Engineer: The target is a nuclease from Rhodospirillales, and the binder is a 78-residue minibinder.
Target sequence: MRYKTLHTSFTLGAVLLLLSATPSLSNGLSVPADVIAIYESDTVLVDAYPWPGMTLRVVVRLASLDVPRTPGQCQAESKRAAAARRFTERRIGSLISLNGVRDGDDAGSVRANISTQEGMDLAQLLIQSNFARPHDGGESKGWCRN
Starting binder sequence: QRSLEEMAETMAAFLNALAADSGDEVDDGGDDAALSQDTLDRLMEYALENGSFTLDLTDVTDSREVFEKIEAFLDEVE

Modelled complex:
């Protein structure tokens, strides 16, 4: 049965105050999530909550980032990748926000920016700690130079 | 504060991002890369009327399986 919407409620005042108090990303794909597991420094398993009552268990990868991989092309890369993963384990926390969600490389995954509960951008934390480099589609410099 | 319309658009974009892959999609009008509005409305209505649900999408191998998993869930609960 269809129900009529009553948009003319006289409780407008409180709603307007709440709207004006939030300096947040209100232009799309900001999705809260719980971290379930860390696969790589830039790759996590989450329970995402894109709608009230909806939980999607999915893989999230950080966007626009070049990170060392496990296993690496050399021992130095593999060691850096393990250290980078431990860094993410320490800094990401259990509650995050997924921002700018876009198509992943594979079905069942998305690319996104990740904000920690403290409001820190995980990709920037990795870059600042020398565990990652920005990647805008250019060539990778690799992680094996001695 | 987000409106219901903004939340619905966010959910739709998230599900469509999950269904995307770089596989065999072609421009011949075969598989649609986006969930239909009917499917999205059914998911939203279910969550609002029945509480919560969880879909695990970690075992899918392509976009068809994402769509099939969502439709199978809806067929089971409706």
């Amino acid at each position: 049965m269809r129900y009529k919407t009553l948009h003319t409620s006289f409780t407008l005042g409180a709603v307007l105050l709440l709207l004006s108090a939030t300096p947040s990303l209100s232009n799309g794909l900001s999705v809260p999530a719980d971290v379930i597991a860390i696969y790589e420094s830039d790759t996590v398993l989450v329970d995402a909550y894109p709608w009230p009552g909806m939980t999607l268990r999915v893989v999230v990868r950080l966007a626009s980032l070049d990170v060392p991989r496990t296993p690496g092309q050399c021992q130095a890369e593999s060691k850096r990748a393990a250290a980078a993963r431990r860094f993410t384990e320490r800094r990401i926390g259990s509650l995050i926000s997924l921002n700018g969600v876009r198509d992943g490389d594979d079905a069942g995954s998305v690319r996104a920016n990740i904000s920690t509960q403290e409001g820190m951008d995980l990709a920037q934390l990795l870059i600042q700690s020398n565990f990652a480099r920005p990647h805008d589609g250019g060539e990778s410099k690799g992680w094996c130079r001695n | 504060q987000r409106s219901l319309e903004e939340m619905a658009e966010t959910m739709a974009a998230f599900l469509n991002a999950l269904a995307a892959d770089s596989g065999d999609e072609v421009d011949d009008g075969g598989d649609d890369a986006a969930l239909s509005q009917d499917t999205l409305d059914r998911l939203m209505e279910y969550a609002l009327e029945n509480g919560s649900f969880t879909l695990d999408l970690t075992d899918v191998t392509d976009s068809r399986e994402v769509f099939e998993k969502i439709e199978a869930f809806l067929d089971e609960v409706e």
The structures and binding effects discussed here are all computational predictions, with no experimental measurements behind them. The first step is A19->Q + D56->E: one mutation in the loop after helix 1, one in the binder's strand. What happens?

Analyst: The pair is predicted to bind worse, so the starting design remains the current lead. A19 only grazes the target's A107, and Q19 has no lasting contact. D56 lies against the target's R57, and E56 does the same with its acid intact. F14 and S22 even pick up new contacts, so the contacts don't explain the drop.

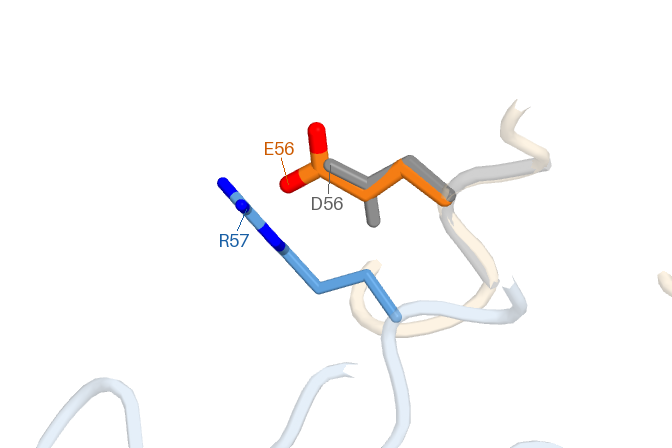
D56->E beside the target's R57, with the old side chain gray, the new one orange and the target's residues blue. These views use one predicted model apiece and draw its polar contacts as dashes; some don't hold up in repeat predictions, and the text doesn't count them.

Engineer: Next is L18->H + F53->Y, at the end of helix 1 and in the strand. How does it do?

Analyst: It is predicted to diminish binding greatly, and the current lead stays. L18 normally sits against the target's V58, G108, S109 and V110, while F53 covers M54 and pairs backbone to backbone with G53 and T55. With both mutations, the model can't place the binder reliably. Histidine's polarity may suit the greasy surroundings of position 18 poorly, but the two changes can't be separated.

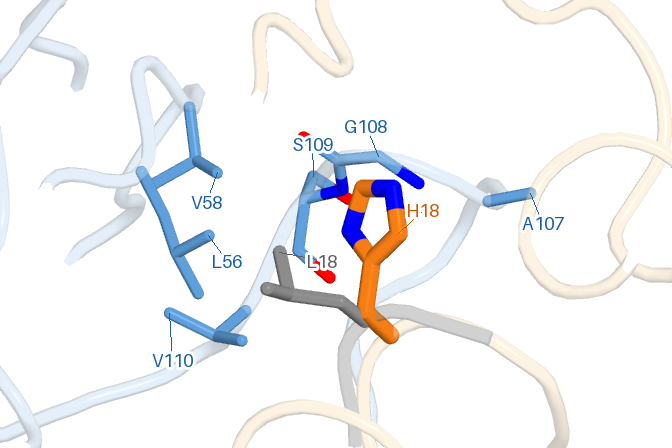
L18->H, laid onto the earlier design's pose, near the target's V58, G108, S109 and V110.

Engineer: And A13->G + L18->N, both in helix 1?

Analyst: This step is computed to be strongly unfavorable; nothing is carried forward. G13 loses A13's contact with the target's L29. N18 keeps the backbone pairing with G108 and adds a side-chain hydrogen bond to that residue's backbone, yet gives up V58, S109 and V110. A likely reason is that a polar side chain replaces a greasy one beside two valines, though the glycine may contribute.

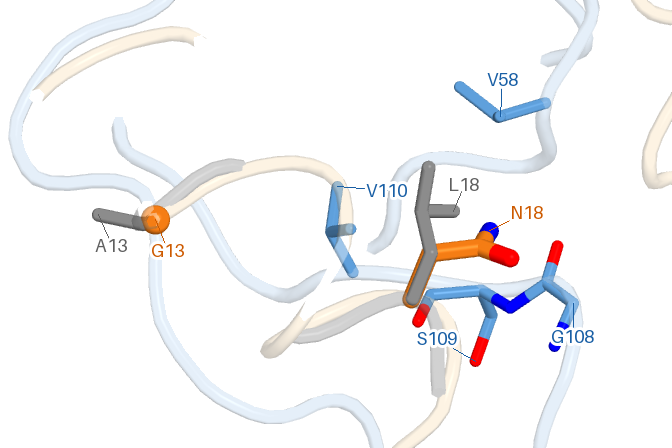
A13->G + L18->N, with the old binder laid onto the new pose, near the target's V58, G108, S109 and V110.

Engineer: What about L4->P + L18->M, at the two ends of helix 1?

Analyst: It is expected to hurt binding badly, so the current lead is unchanged. M18 retains V58, V110 and the backbone pairing with G108, losing only S109. Position 4 merely brushes the target's W51 before and after. Those contacts hardly account for so large a drop. Proline can disturb a helix, which is one possible cause, but the step doesn't isolate it.

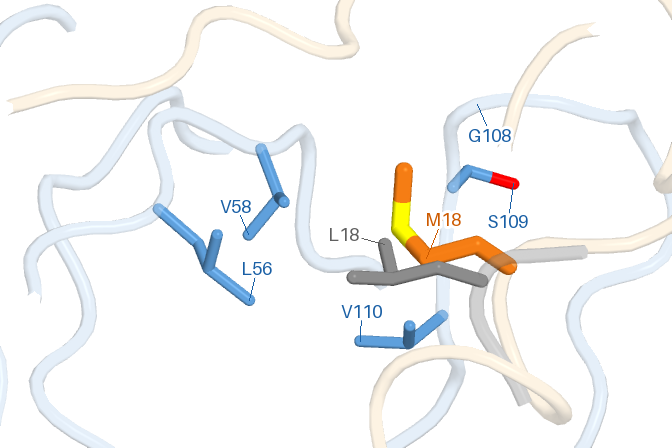
L18->M near the target's L56, V58, G108, S109 and V110.

Engineer: Then A17->E + S52->Y, late in helix 1 and in the loop before the strand?

Analyst: Binding is predicted to be much worse, and the current lead holds. A17 touches the target's R102. E17 still does, and its side chain hydrogen-bonds to the backbone of D103, but this also brings its negative charge close to D103's own. That repulsion may be part of the cost. Y52 stays against G53 as S52 did, while F14 trades V58 for L29.

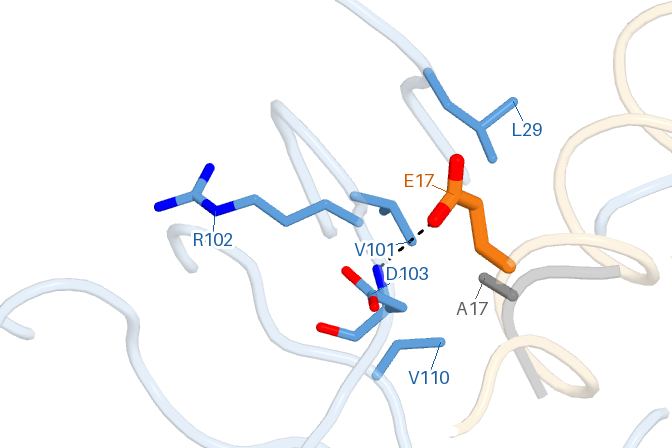
A17->E near the target's R102, D103 and V110.

Engineer: Now R2->S + F53->Y, in the leading loop and the strand?

Analyst: The pair is predicted to be strongly deleterious and is not kept. R2's side chain hydrogen-bonds to the backbone of the target's S30, and S2 reaches nothing steadily. Y53 repeats F53's contacts: backbone pairing with G53 and T55, and packing against M54. Tyrosine's added hydroxyl may sit poorly beside greasy M54, but the contacts alone don't settle which mutation matters.

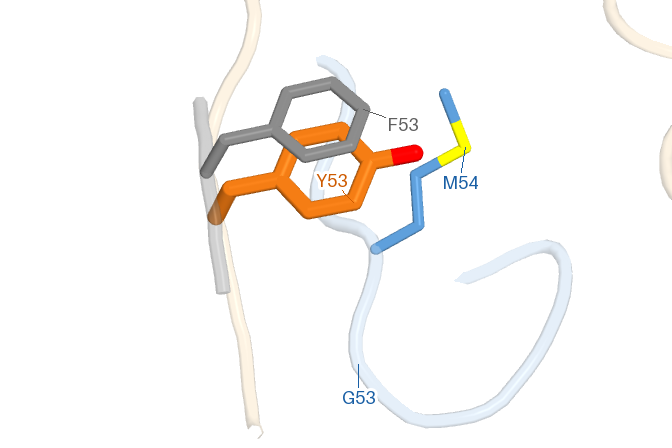
F53->Y beside the target's G53 and M54.

Engineer: How about L4->F + L18->Q, again at both ends of helix 1?

Analyst: A large loss is predicted, so the current lead stays in place. L4 only skims the target's W51, whereas L18 fills the space by V58, G108, S109 and V110. The model gives no trustworthy placement for the changed binder, so its new contacts can't be read. Glutamine's polar side chain may be unwelcome near those valines.

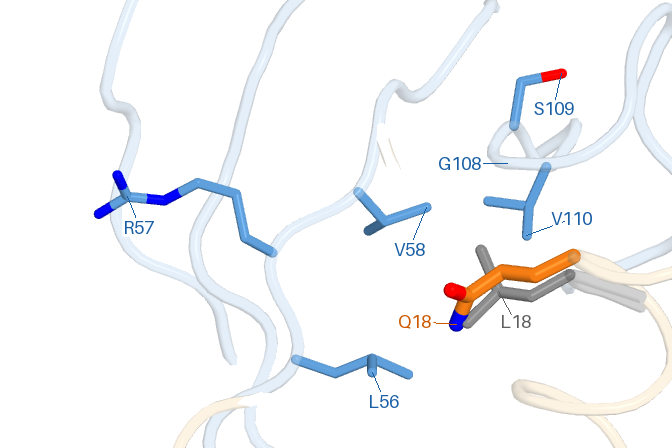
L18->Q near the target's V58, G108, S109 and V110.

Engineer: And D21->N + L55->Y, in the loop after helix 1 and mid-strand?

Analyst: This one is computed to be very unfavorable, and it is dropped. D21 sits by the target's D106 and A107. L55 pairs by backbone with T55 and R57 and covers L56. Once both change, the predicted placement is no longer dependable. Tyrosine is bulkier and more polar than leucine, which may not suit the spot by L56, but the asparagine can't be ruled out.

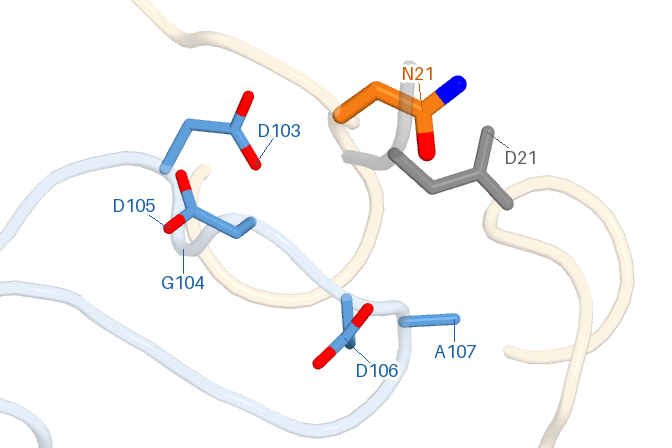
D21->N near the target's D103, D106 and A107.

Engineer: What does R2->Q + A17->N do, in the leading loop and late in helix 1?

Analyst: It is predicted to be neutral, so the current lead is kept. Q2 only grazes S30, losing R2's hydrogen bond. N17 gains: its side chain hydrogen-bonds to the backbone of the target's V101 and D103, and it rests against both as well as R102. The new polar contacts may offset the lost one.

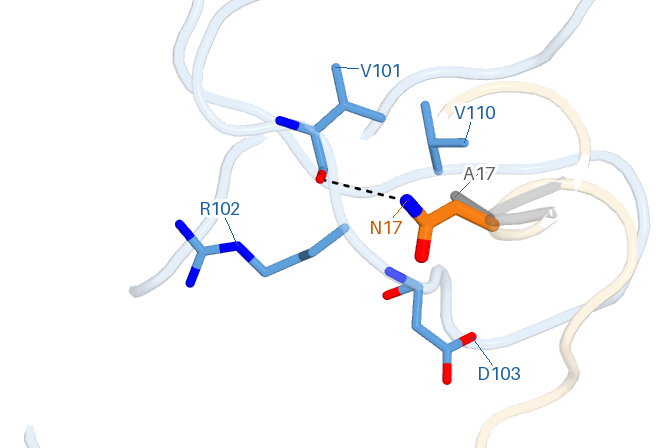
A17->N near the target's V101, R102 and D103.

Engineer: Next, F14->L + L57->Q, mid-helix 1 and at the end of the strand?

Analyst: The pair is predicted to bind worse, and the current lead survives. F14 reaches the target's V31, A48, P50, L56, V58, L98 and V101; L14 reaches only P50, L56 and V110. Q57 keeps the backbone pairing with R57 but leaves V58. Leucine is probably too small to fill the phenylalanine's pocket, and the polar glutamine may add to the loss.

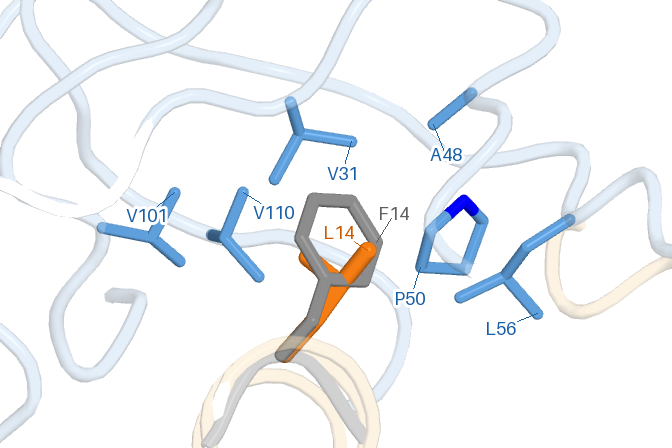
F14->L, with the old binder laid onto the new pose, near the target's V31, A48, P50, L56, V101 and V110.

Engineer: And L4->R + A20->P, at the start of helix 1 and just after its end?

Analyst: This step is predicted to boost binding, and both mutations carry forward as the new current lead. R4 lies against the target's W51, which L4 only brushed. P20 keeps A20's contact with D103 and adds D106, while A17 gains a backbone pairing with G104. A positive charge over an aromatic ring is often favorable, which may help, but credit can't be divided.

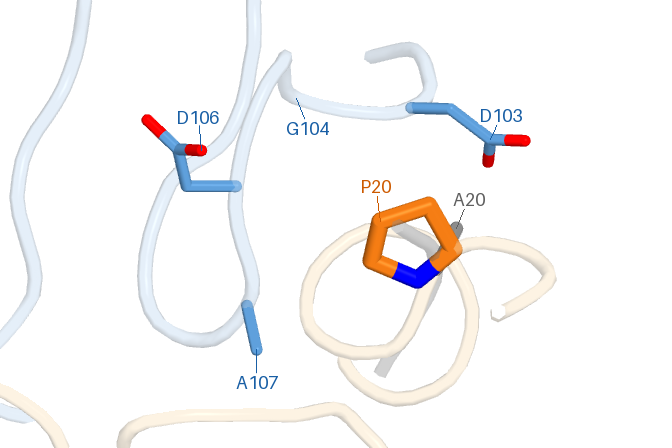
A20->P near the target's D103, G104, D106 and A107.

Engineer: From there, A17->Y + V60->G, late in helix 1 and in the loop after the strand?

Analyst: It is predicted to bind far worse, so the current lead stands. Y17 touches the target's V101, R102 and V110, but A17's backbone pairing with G104 disappears. So do L18's pairing with G108, F14's contact with V58 and R4's with W51. G60 only skims A107, which V60 covered. The bulky tyrosine may crowd the helix out of position.

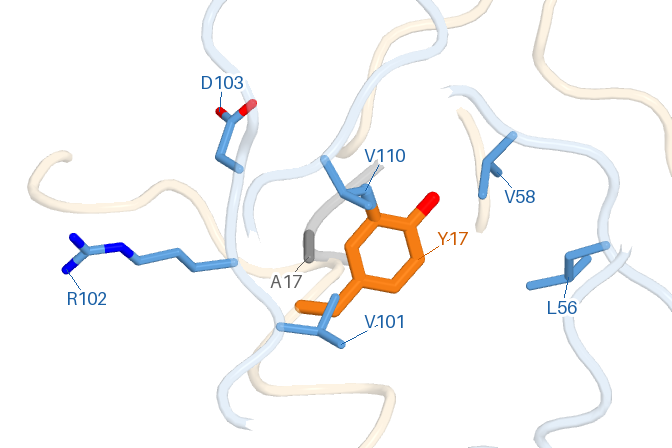
A17->Y near the target's V58, V101, R102, D103 and V110.

Engineer: How about R2->T + R4->M, both near the front of the binder?

Analyst: The change is predicted to be neutral, and the current lead is retained. T2 loses the hydrogen bond to S30's backbone. M4 still lies against the target's W51, as R4 does. Methionine's long, greasy side chain can plausibly cover the tryptophan without a charge.

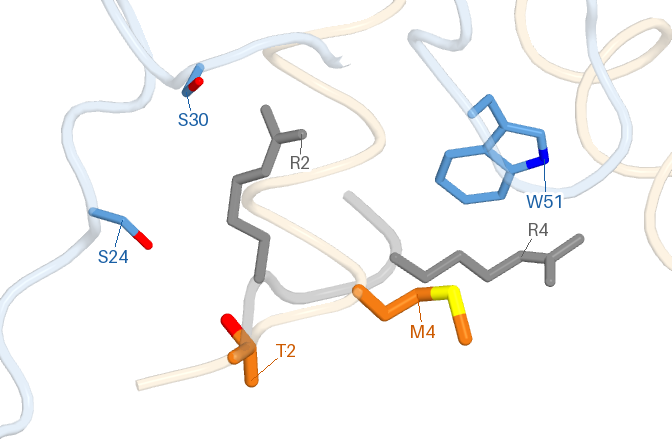
R2->T + R4->M near the target's S24, S30 and W51.

Engineer: And L18->F + A47->Q, at the end of helix 1 and in helix 2?

Analyst: A strong drop is predicted; the current lead doesn't change. The whole pose shifts. F18 keeps G108 and V110 but loses V58, S109 and the backbone pairing with G108. Q47 stays by the target's G53 and adds a side-chain hydrogen bond to P52's backbone, yet R2, R4 and M7 all lose contacts. Phenylalanine may simply be too large for leucine's place.

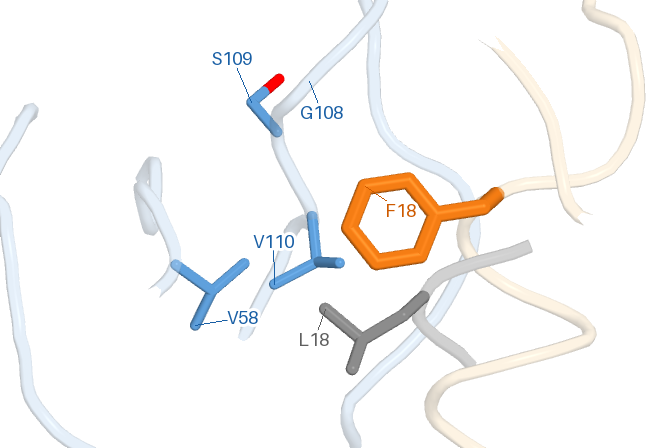
L18->F, with the old binder laid onto the new pose, near the target's V58, G108, S109 and V110.

Engineer: What about L18->F + D56->E, which has a different partner in the strand?

Analyst: This is also expected to hurt binding severely, and it is rejected. Here F18 touches all four of L18's neighbors but still loses the backbone pairing with G108. E56 forms a salt bridge with the target's R57, which doesn't rescue the design. A17 also loses its pairing with G104, and P20 its contact with D103. The larger ring may again be the problem.

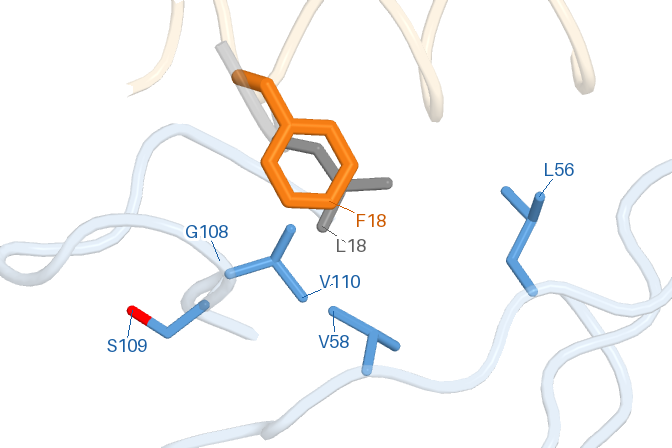
L18->F near the target's L56, V58, G108, S109 and V110.

Engineer: Then F53->L + L57->F, at the two ends of the strand?

Analyst: The pair is computed to be favorable and becomes the current lead. L53 keeps the backbone pairing with G53 and T55 and the packing against M54. F57 likewise keeps its pairing with R57 and its place against V58. L48 gains P52, while S52 and T58 each lose a contact. Both new side chains remain greasy, which fits their neighbors, but the contacts don't really explain the gain.

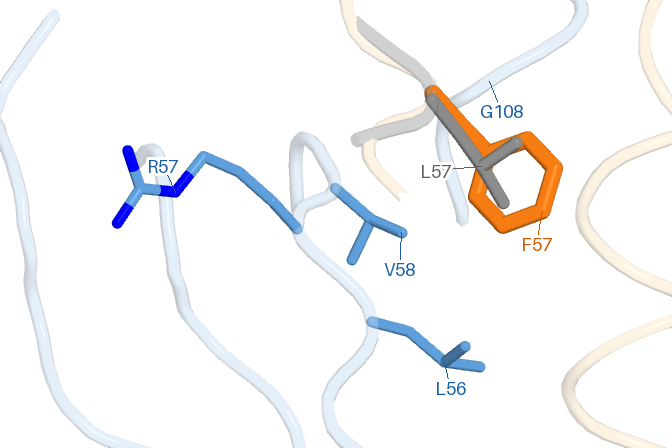
L57->F near the target's L56, R57, V58 and G108.

Engineer: Next, R2->P + L48->A, in the leading loop and in helix 2?

Analyst: It is predicted to be neutral, so the current lead remains. P2 swaps the hydrogen bond to S30 for packing against the target's L29. A48 is too short to keep L48's contacts with W51 and P52, and M7, M44 and A47 lose some too. Why these losses cost nothing overall isn't clear from the contacts.

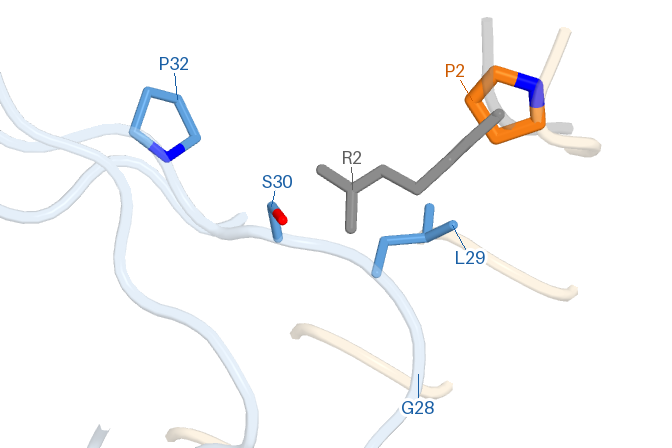
R2->P near the target's G28, L29, S30 and P32.

Engineer: And D21->K + G23->D, both in the loop after helix 1?

Analyst: Binding is predicted to stay about the same, and the current lead is kept. D21 now only grazes the target's D103, and G23 touches nothing. Neither K21 nor D23 makes a steady contact. Mutations this far from the target have little to act on, which may be why the result is flat.

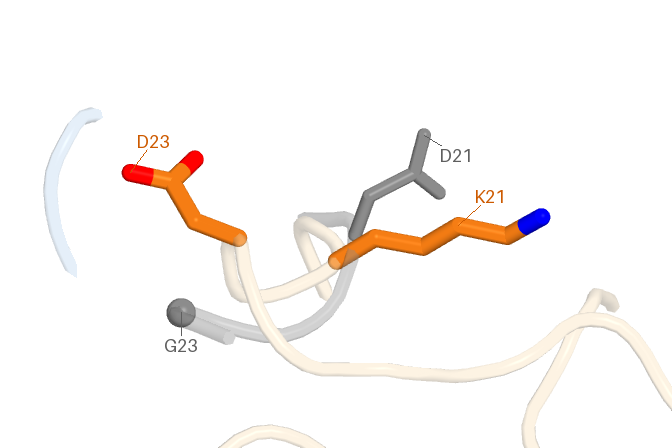
D21->K + G23->D, with no target residue close enough to be drawn.

Engineer: Which design is best overall, and what does this target want from a binder?

Analyst: The best is the lead from the F53->L + L57->F step, which also carries L4->R + A20->P. It is predicted to bind far better than the starting design.
Best binder sequence: QRSREEMAETMAAFLNALAPDSGDEVDDGGDDAALSQDTLDRLMEYALENGSLTLDFTDVTDSREVFEKIEAFLDEVE

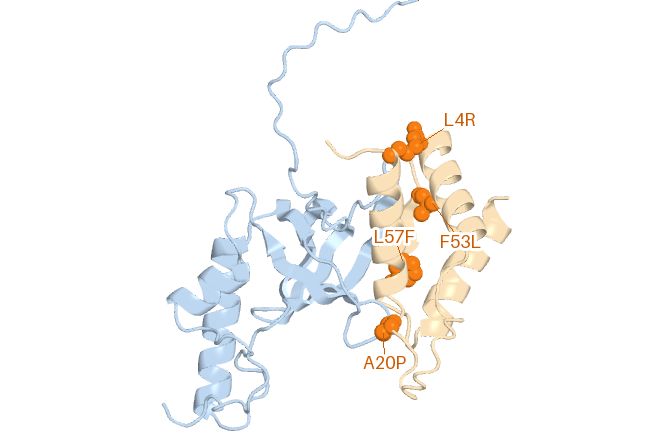
The whole final complex, with the target pale blue, the binder pale orange and the side chains that differ from the start as orange spheres.

Analyst: The predictions favor a greasy helix 1 facing the target's hydrophobic groove. Position 18 looks strictest: H, N, M, Q and F all appear in much worse pairs, so leucine is the safe choice beside V58, G108, S109 and V110. Position 14 seems to want a large aromatic, since leucine came with a loss. At 17, alanine or asparagine is tolerated, while glutamate near D103 and bulky tyrosine both sit in poor pairs.

Along the strand, backbone pairing with the target's G53, T55 and R57 holds the edge. Greasy side chains are favored there: leucine at 53, where tyrosine fares badly twice, leucine at 55, and phenylalanine at 57 rather than glutamine. Aspartate at 56 already suits R57, and glutamate brings no visible benefit.

Over W51, position 4 accepts arginine or methionine. Proline at 20 belongs to a helpful pair. Position 2 seems forgiving, as Q, T and P all come in neutral pairs. Because every step changed two residues, these remain leanings rather than proofs. The main things to avoid are polar groups in the greasy core, extra bulk at 17 or 18, and negative charge near D103.